The target is the endodeoxyribonuclease of Lauvirus lau218, or possibly one domain of it.

Target sequence: MYKLTLPYPTIKKKKSLNLLSLNIYRNAHFFLLSKAKKEYAELCFAEFKKHKLVPLKGQIMLKYTLFFKGKRRRDLDNFFSITSKFFNDALVDYGIIEDDDIKVIPNIEINFGGTGDKNYVQIEILQLTK

Starting minibinder sequence: QELLDEEVLDEIIELLEDRDLDFFELASNLIEALFYNVDIENFSFKISVSRTEDGYYVRLRFYDFETKRYYYYEFYVDV

In silico complex, binder last:
């Protein structure tokens, strides 16, 4: 079992860094999205290296615990859907899993973690053993 | 007293089934629909989505911080 801590993906719009919402994802230029994805992958790779992730065989479960800045819960779809897409791609690109196919990840959990001073996600990777 | 009545759950299931959603898109749409129908500021939640042969199996748990009561729901989404 691994427990990783990561920010939510961001994208630079003009001179500000914005959270990469699903709406922005659907409307942004391809090159901006490609850059955002690569930057997020680098953050993931650093976390994988820090926790010494090794290739995982068989099926895994992913548990996302979402933390939000302030008292207001923002639209959770703005943070979960894109975060999960980029994180799964990073798992494949780093060689942790061979494919983000449903046969490799048959189960996910999404939990509310709380509010505080930061927006971030904890991602637990659990190998479903036989 | 239910947090989500059967009619609301059926509407959510129909919404999810009317789309060609991948696993993570389904989870995102489910969260949006739940938060539209539940004032979640006072709840902790756990959402589990599992792939099945014909679609997805969803389990929900809500915990009301004020009343300290749990609410459980489960259903299938066929795709």
């Amino acid at each position: 079992m691994y427990k990783l801590t990561l920010p939510y993906p961001t994208i630079k719009k003009k001179k500000s860094l914005n959270l990469l919402s699903l709406n922005i994802y659907r409307n942004a230029h391809f090159f901006l999205l490609s850059k955002a994805k690569k930057e997020y992958a680098e953050l993931c790779f650093a976390e994988f290296k820090k926790h010494k992730l090794v290739p995982l065989k068989g099926q895994i479960m992913l548990k996302y615990t979402l933390f939000f800045k302030g008292k207001r819960r923002r639209d959770l779809d703005n943070f979960f859907s894109i975060t999960s897409k980029f994180f799964n791609d990073a798992l494949v690109d780093y060689g942790i899993i061979e494919d983000d196919d449903i046969k490799v990840i048959p189960n996910i959990e999404i939990n509310f973690g709380g509010t505080g001073d930061k927006n971030y996600v904890q991602i637990e990777i659990l190998q479903l053993t036989k | 007293q239910e947090l989500l009545d059967e009619e609301v759950l059926d509407e959510i299931i129909e919404l999810l089934e009317d789309r060609d959603l991948d696993f993570f898109e389904l989870a995102s749409n489910l969260i949006e629909a739940l938060f539209y129908n539940v004032d979640i500021e006072n709840f902790s939640f756990k959402i589990s989505v599992s792939r099945t042969e014909d679609g997805y199996y969803v389990r929900l748990r809500f915990y009301d911080f004020e009343t300290k009561r749990y609410y459980y729901y489960e259903f299938y989404v066929d795709v």

All structures and binding effects described here come from computational prediction, not from experiment.

## Candidate 1: I31K

With I31K, predicted binding is reduced. In the starting design, our first parent, I31 extends from the binder's second helix to the target's F80 and I110. With lysine there, the complex cannot be modelled reliably, probably because a charge is poorly tolerated against these hydrophobic side chains.

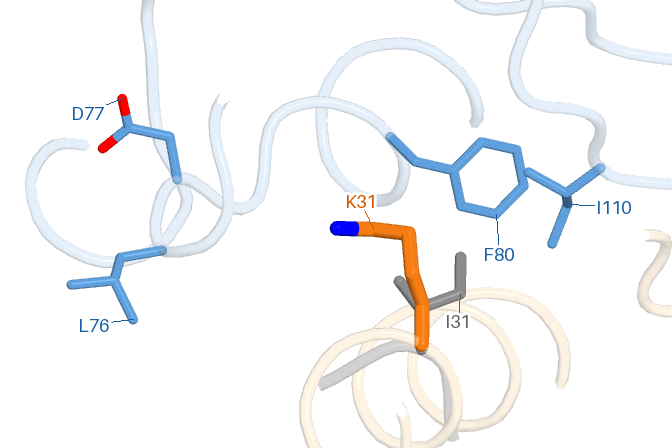
I31K, with the old side chain in gray, the new one in orange, and target residues L76, D77, F80 and I110 in blue. Here and below, any dashes link polar atoms that lie close in one sampled model; some don't hold up in repeat predictions, and the text doesn't count them.

## Candidate 2: F35I/S48N

F35I/S48N ranks higher and becomes the parent. On the second helix, I35 keeps the phenylalanine's contact with target L76 and also reaches target R74. On the binder's first strand, N48 hydrogen-bonds to target N107, as the serine did, while binder F45 loses touch with target I110. Either edit could account for the gain.

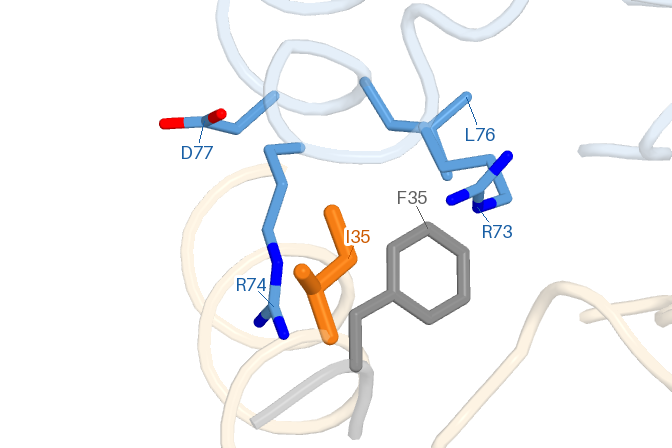
F35I beside target R73, R74, L76 and D77.

## Candidate 3: A27Y/F45M

A27Y/F45M ranks below the parent. In the second helix, A27 rests against target F80, whereas the much larger tyrosine meets target I108. On the first strand, F45 lies against target L76, N111 and F112 and shares a backbone hydrogen bond with F112; methionine loses that bond and only grazes the surface. Binder F23 and F24 also change partners, so crowding in the helix and a looser strand are both plausible causes.

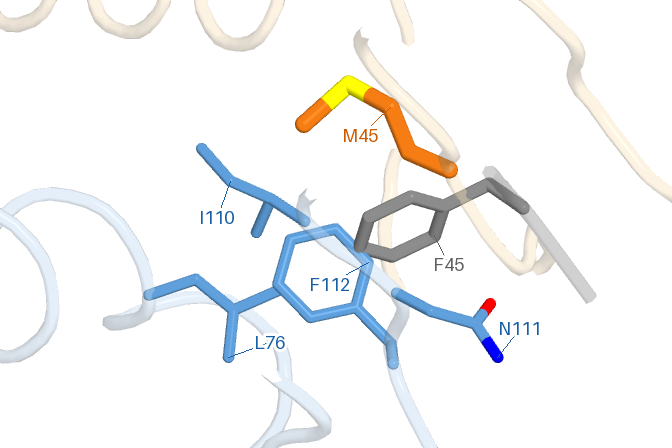
F45M with target L76, I110, N111 and F112.

## Candidate 4: E41D

E41D leaves predicted binding essentially unchanged. E41, in the loop before the binder's first strand, leans on target R73, and the shorter aspartate makes no consistent contact. That interaction seems to contribute little, and the parent is kept.

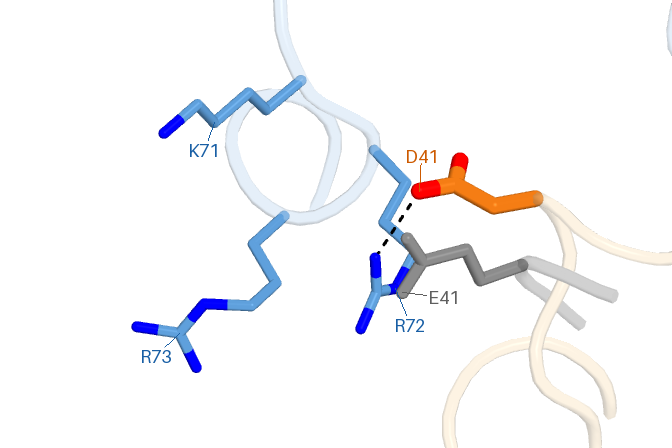
E41D near target K71, R72 and R73.

## Candidate 5: N48I

Predicted binding is reduced by N48I. The binder's asparagine hydrogen-bonds to target N107, which isoleucine cannot do; it settles against target E109 instead. Binder K46 gains a salt bridge to E109, but binder F24 loses target I105. I read this as a polar stretch of the target strand that is poorly served by a hydrophobic neighbour.

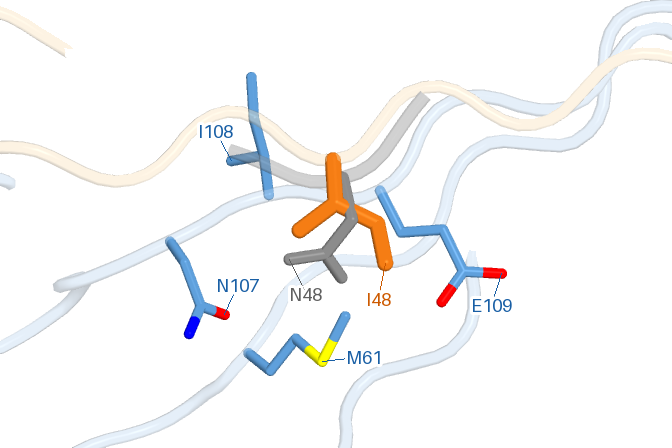
N48I alongside target M61, N107, I108 and E109.

## Candidate 6: F45A/S50A

The first-strand pair F45A/S50A ranks lower. A45 retains the backbone hydrogen bond and some contact with target F112, but cannot reach target L76 or N111 as the ring did. Binder position 50 only skims target P106 and N107, whether serine or alanine. The missing ring is the likelier cause, although the edits are not tested separately.

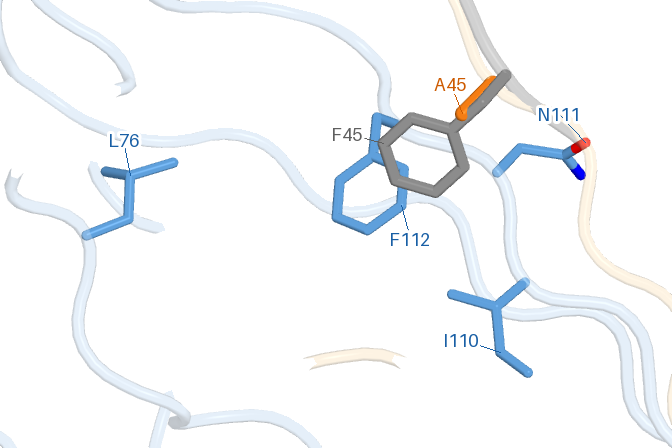
F45A with target L76, I110, N111 and F112.

## Candidate 7: E32R/K46R

E32R/K46R improves predicted binding, and both edits are carried forward. E32, on the second helix, puts a negative charge beside target D77; arginine keeps the contact without the repulsion. On the first strand, K46 simply lies against target E109 and N111, while R46 adds a salt bridge to the former and a hydrogen bond to the latter. Both edits make electrostatic sense, but their shares of the gain are unknown.

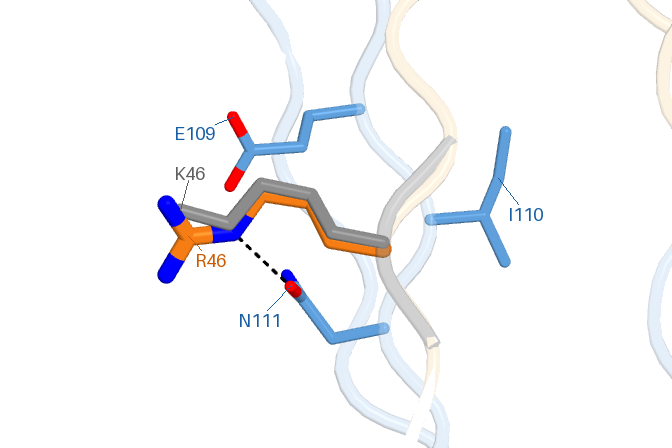
K46R facing target E109, I110 and N111.

## Candidate 8: I40V

I40V ranks about level with the parent, which stays in place. In the binder's loop, I40 touches target R73, and the smaller valine has no persistent partner. As with neighbouring position 41, this contact appears dispensable.

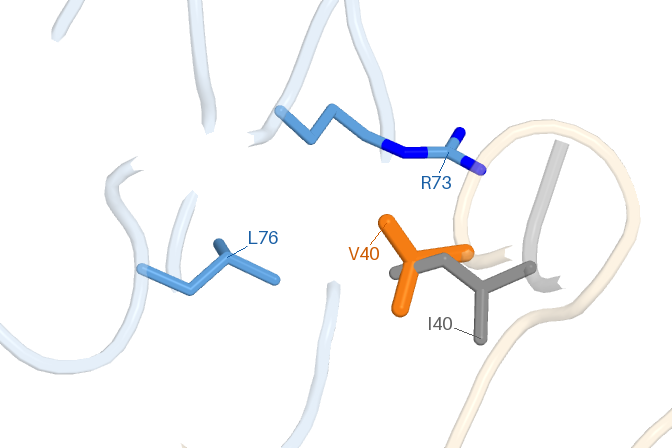
I40V near target R73 and L76.

## Candidate 9: F23Y/R46Q

For F23Y/R46Q, predicted binding is reduced. F23, in the second helix, covers target P106, N107 and I108; tyrosine gives up N107 and reaches I102. On the strand, Q46 hydrogen-bonds to target E109 and N111 but, being neutral, loses the arginine's salt bridge. That loss may be responsible, though the tyrosine's added hydroxyl could also be unwelcome among largely nonpolar neighbours.

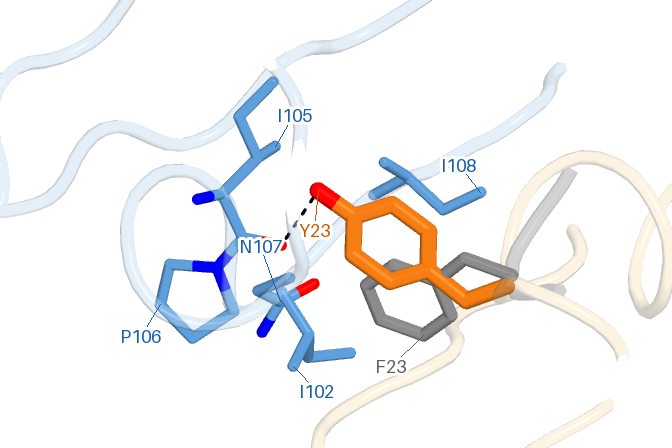
F23Y with target I102, I105, P106, N107 and I108.

## Candidate 10: E41D

E41D, now made on the parent carrying R32 and R46, gives no appreciable change in predicted binding. The aspartate preserves the glutamate's backbone-mediated hydrogen bond with target R73 and this time also lies against it in a salt bridge. The pairing brings no evident benefit, perhaps because water competes for charges on these loops, and the edit is not kept.

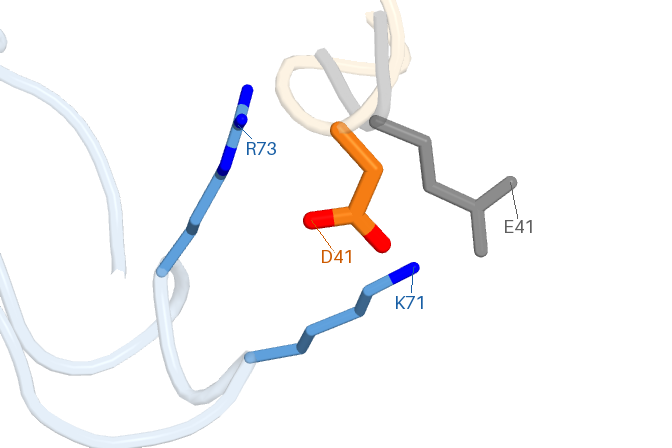
E41D beside target K71 and R73.

## Candidate 11: A27F/F45H

A27F/F45H ranks far lower. Where binder A27 touches just target F80, phenylalanine extends to I108 and I110 as well, and binder F23 loses target P106 and N107. H45 holds the backbone bond to target F112 but loses the side-chain contacts with L76 and F112. The bulky F27 may displace the helix while the more polar histidine leaves a hydrophobic patch uncovered; neither effect is isolated.

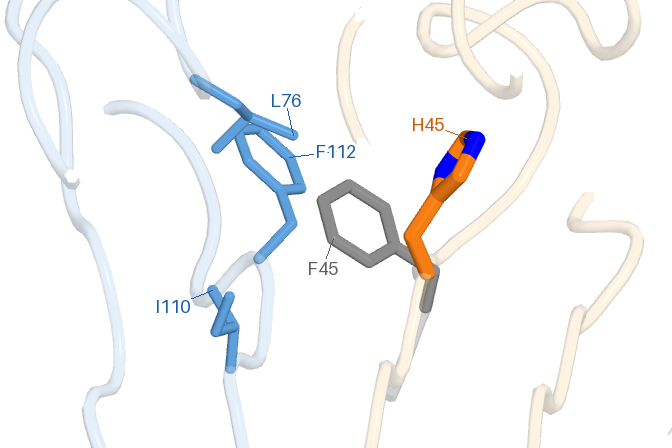
F45H with target L76, I110 and F112.

## Candidate 12: I47N/R51F

Predicted binding is greatly reduced with I47N/R51F. In the parent's first strand, I47 pairs its backbone with target I110 and lies against that residue, while R51 pairs with target P106 and leans on I102. The variant yields no dependable binding geometry, so there are no new contacts to compare. A polar asparagine against I110 is a reasonable suspect, but the ring at 51 could contribute too.

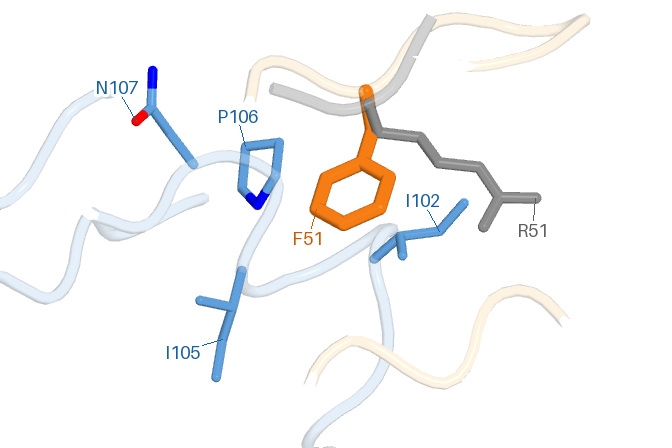
R51F near target I102, I105, P106 and N107.

## Candidate 13: I31L/F45L

I31L/F45L ranks lower. Binder I31 sits against target L76, D77 and F80, and leucine trades F80 for F112. L45 keeps its backbone bond and contact with target F112 but no longer reaches L76, and binder I47 loses its side-chain contact with target I110. Both edits preserve hydrophobicity, which suggests that shape also matters in this cluster.

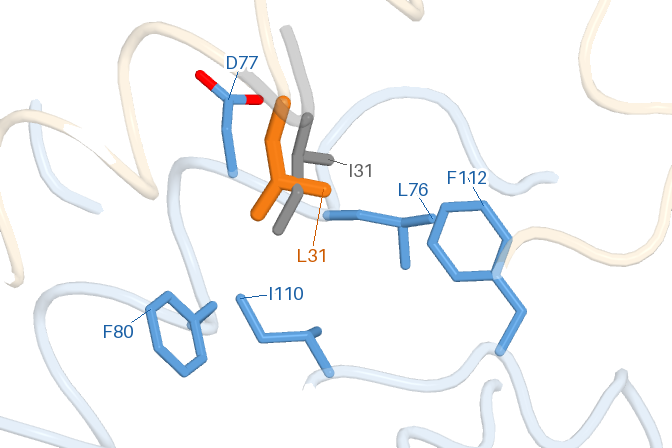
I31L among target L76, D77, F80, I110 and F112.

## Candidate 14: R32M/R46Q

Predicted binding is reduced when R32M/R46Q is introduced. Binder M32 touches target D77 as the arginine did, and binder Q46 hydrogen-bonds to target E109 and N111 without the salt bridge. Each edit removes a positive charge beside an acidic target residue, which probably explains the decline. R46Q has now appeared in two lower-ranked candidates, though in neither on its own.

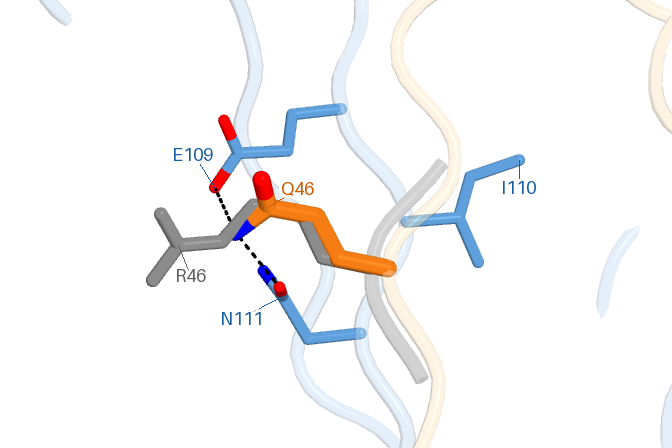
R46Q facing target E109, I110 and N111.

## Candidate 15: N48Q/R51K

N48Q/R51K ranks beneath the parent. The longer glutamine at binder position 48 moves its hydrogen bond from target N107 to E109 and lies against that glutamate. Binder K51 reproduces the arginine's contact with target I102 and its backbone bond to P106. The visible change is at 48, but the contacts offer no clear reason for the drop.

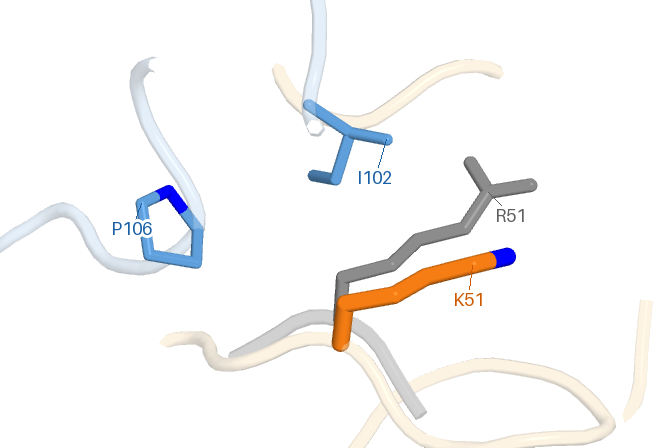
R51K beside target I102 and P106.

## Candidate 16: S28N

With S28N, predicted binding is effectively unchanged. S28, on the second helix, only brushes target D77, F80 and S81, and asparagine makes fuller contact with D77 and S81. Binder F45 gains target I110 and N111, while binder R46 loses some contact with N111. These rearrangements bring no net advantage, so serine stays.

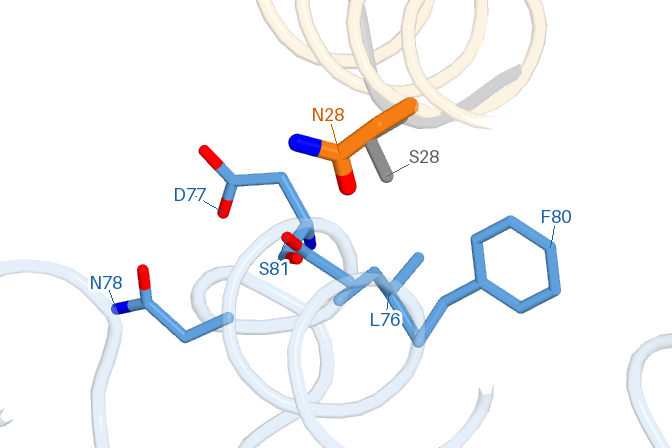
S28N with target L76, D77, N78, F80 and S81.

## Candidate 17: V49P

V49P sharply reduces predicted binding. V49, in the binder's first strand, makes a backbone hydrogen bond with target I108, part of the pairing that joins the two proteins edge to edge. Proline has no amide hydrogen and fits poorly within a regular strand. No trustworthy complex emerges, most likely because that pairing is disrupted.

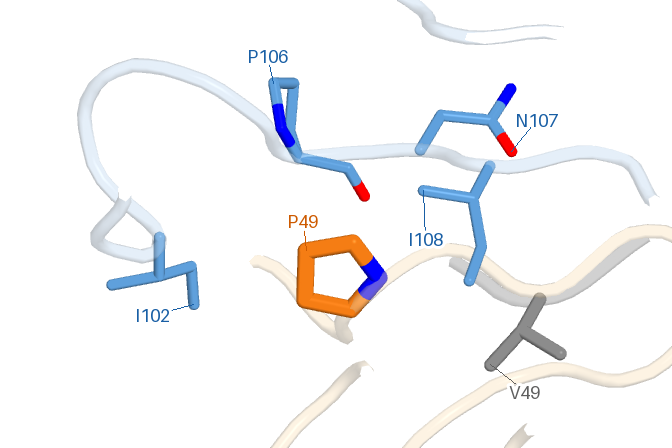
V49P, overlaid on the parent's pose, with target I102, P106, N107 and I108.

## Candidate 18: F23I

F23I ranks far higher and becomes the parent. Isoleucine keeps the phenylalanine's contacts with target N107 and I108 and exchanges P106 for I102. Next to it, binder F24 gains target I105, and binder N48 switches its hydrogen bond from target N107 to E109. Reaching I102 is unlikely to be the whole explanation, since Y23 did so too. More plausibly, a compact, branched side chain lets this end of the helix seat better.

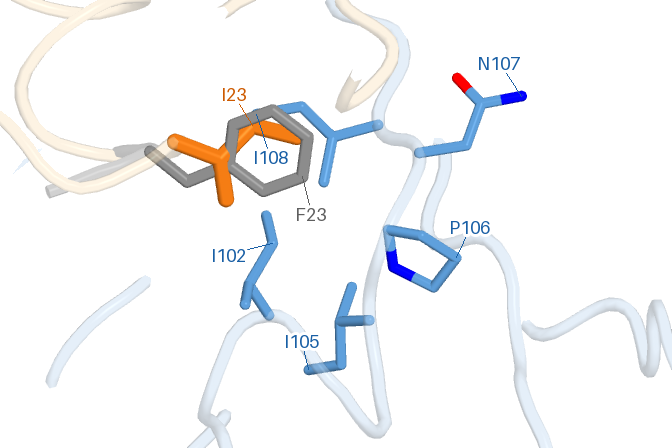
F23I with target I102, I105, P106, N107 and I108.

## Candidate 19: R51K

R51K by itself leaves predicted binding about the same and is not adopted. At this end of the binder's strand, lysine and arginine both lie against target I102 and P106 and keep the backbone bond to P106. This points to N48Q as the liability in candidate 15, although the parent has changed since then.

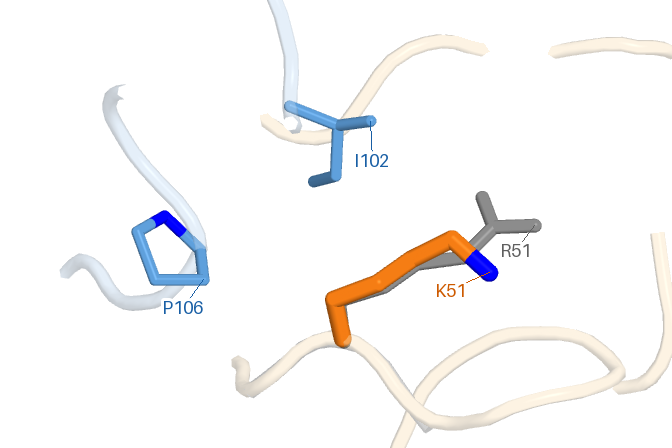
R51K against target I102 and P106.

## The final design and what the target wants

The best design is candidate 18, which carries F23I/E32R/F35I/K46R/S48N. It ranks far above the starting design, and its interface is predicted with confidence.

Final sequence: QELLDEEVLDEIIELLEDRDLDIFELASNLIRALIYNVDIENFSFRINVSRTEDGYYVRLRFYDFETKRYYYYEFYVDV

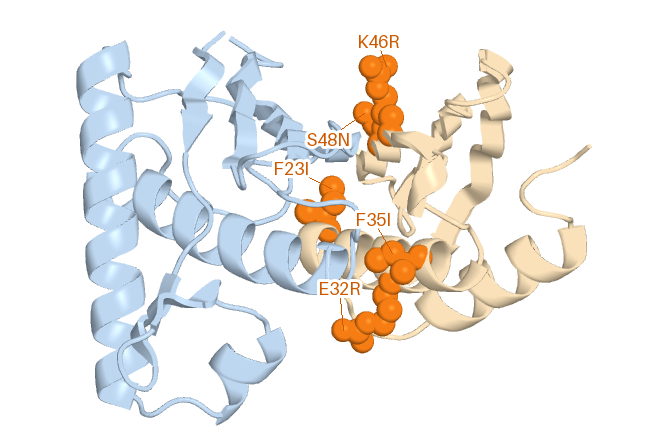
The final complex, with the target in pale blue, the binder in pale orange, and side chains that differ from the start as orange spheres.

The predictions favor a binder that pairs a strand with the target's edge, joining the backbones of binder F45, I47, V49 and R51 to target F112, I110, I108 and P106. Proline is best kept out of this strand. Phenylalanine is preferred at 45, where it covers target L76 and F112; every replacement ranked lower, though always alongside another edit. Hydrophobic I47 suits target I110, and 51 accepts arginine or lysine.

Along the binder's helix, the models favor well-fitted hydrophobic residues. Isoleucine at 23, against target I102 and I108, is the clearest single gain. F24, never edited, fills a broad site including target L62, Y64, I105 and I108. Small A27 and branched I31 suit target F80, whereas candidates with aromatic rings at 27, or lysine or leucine at 31, ranked lower.

Around this core, the predictions favor positive charge at binder positions 32 and 46, facing target D77 and E109, and a short polar residue at 48 rather than a hydrophobic or longer one. Binder positions 28, 40 and 41 tolerate the conservative edits tried, and extra contacts at 28 or 41 do not by themselves improve predicted binding.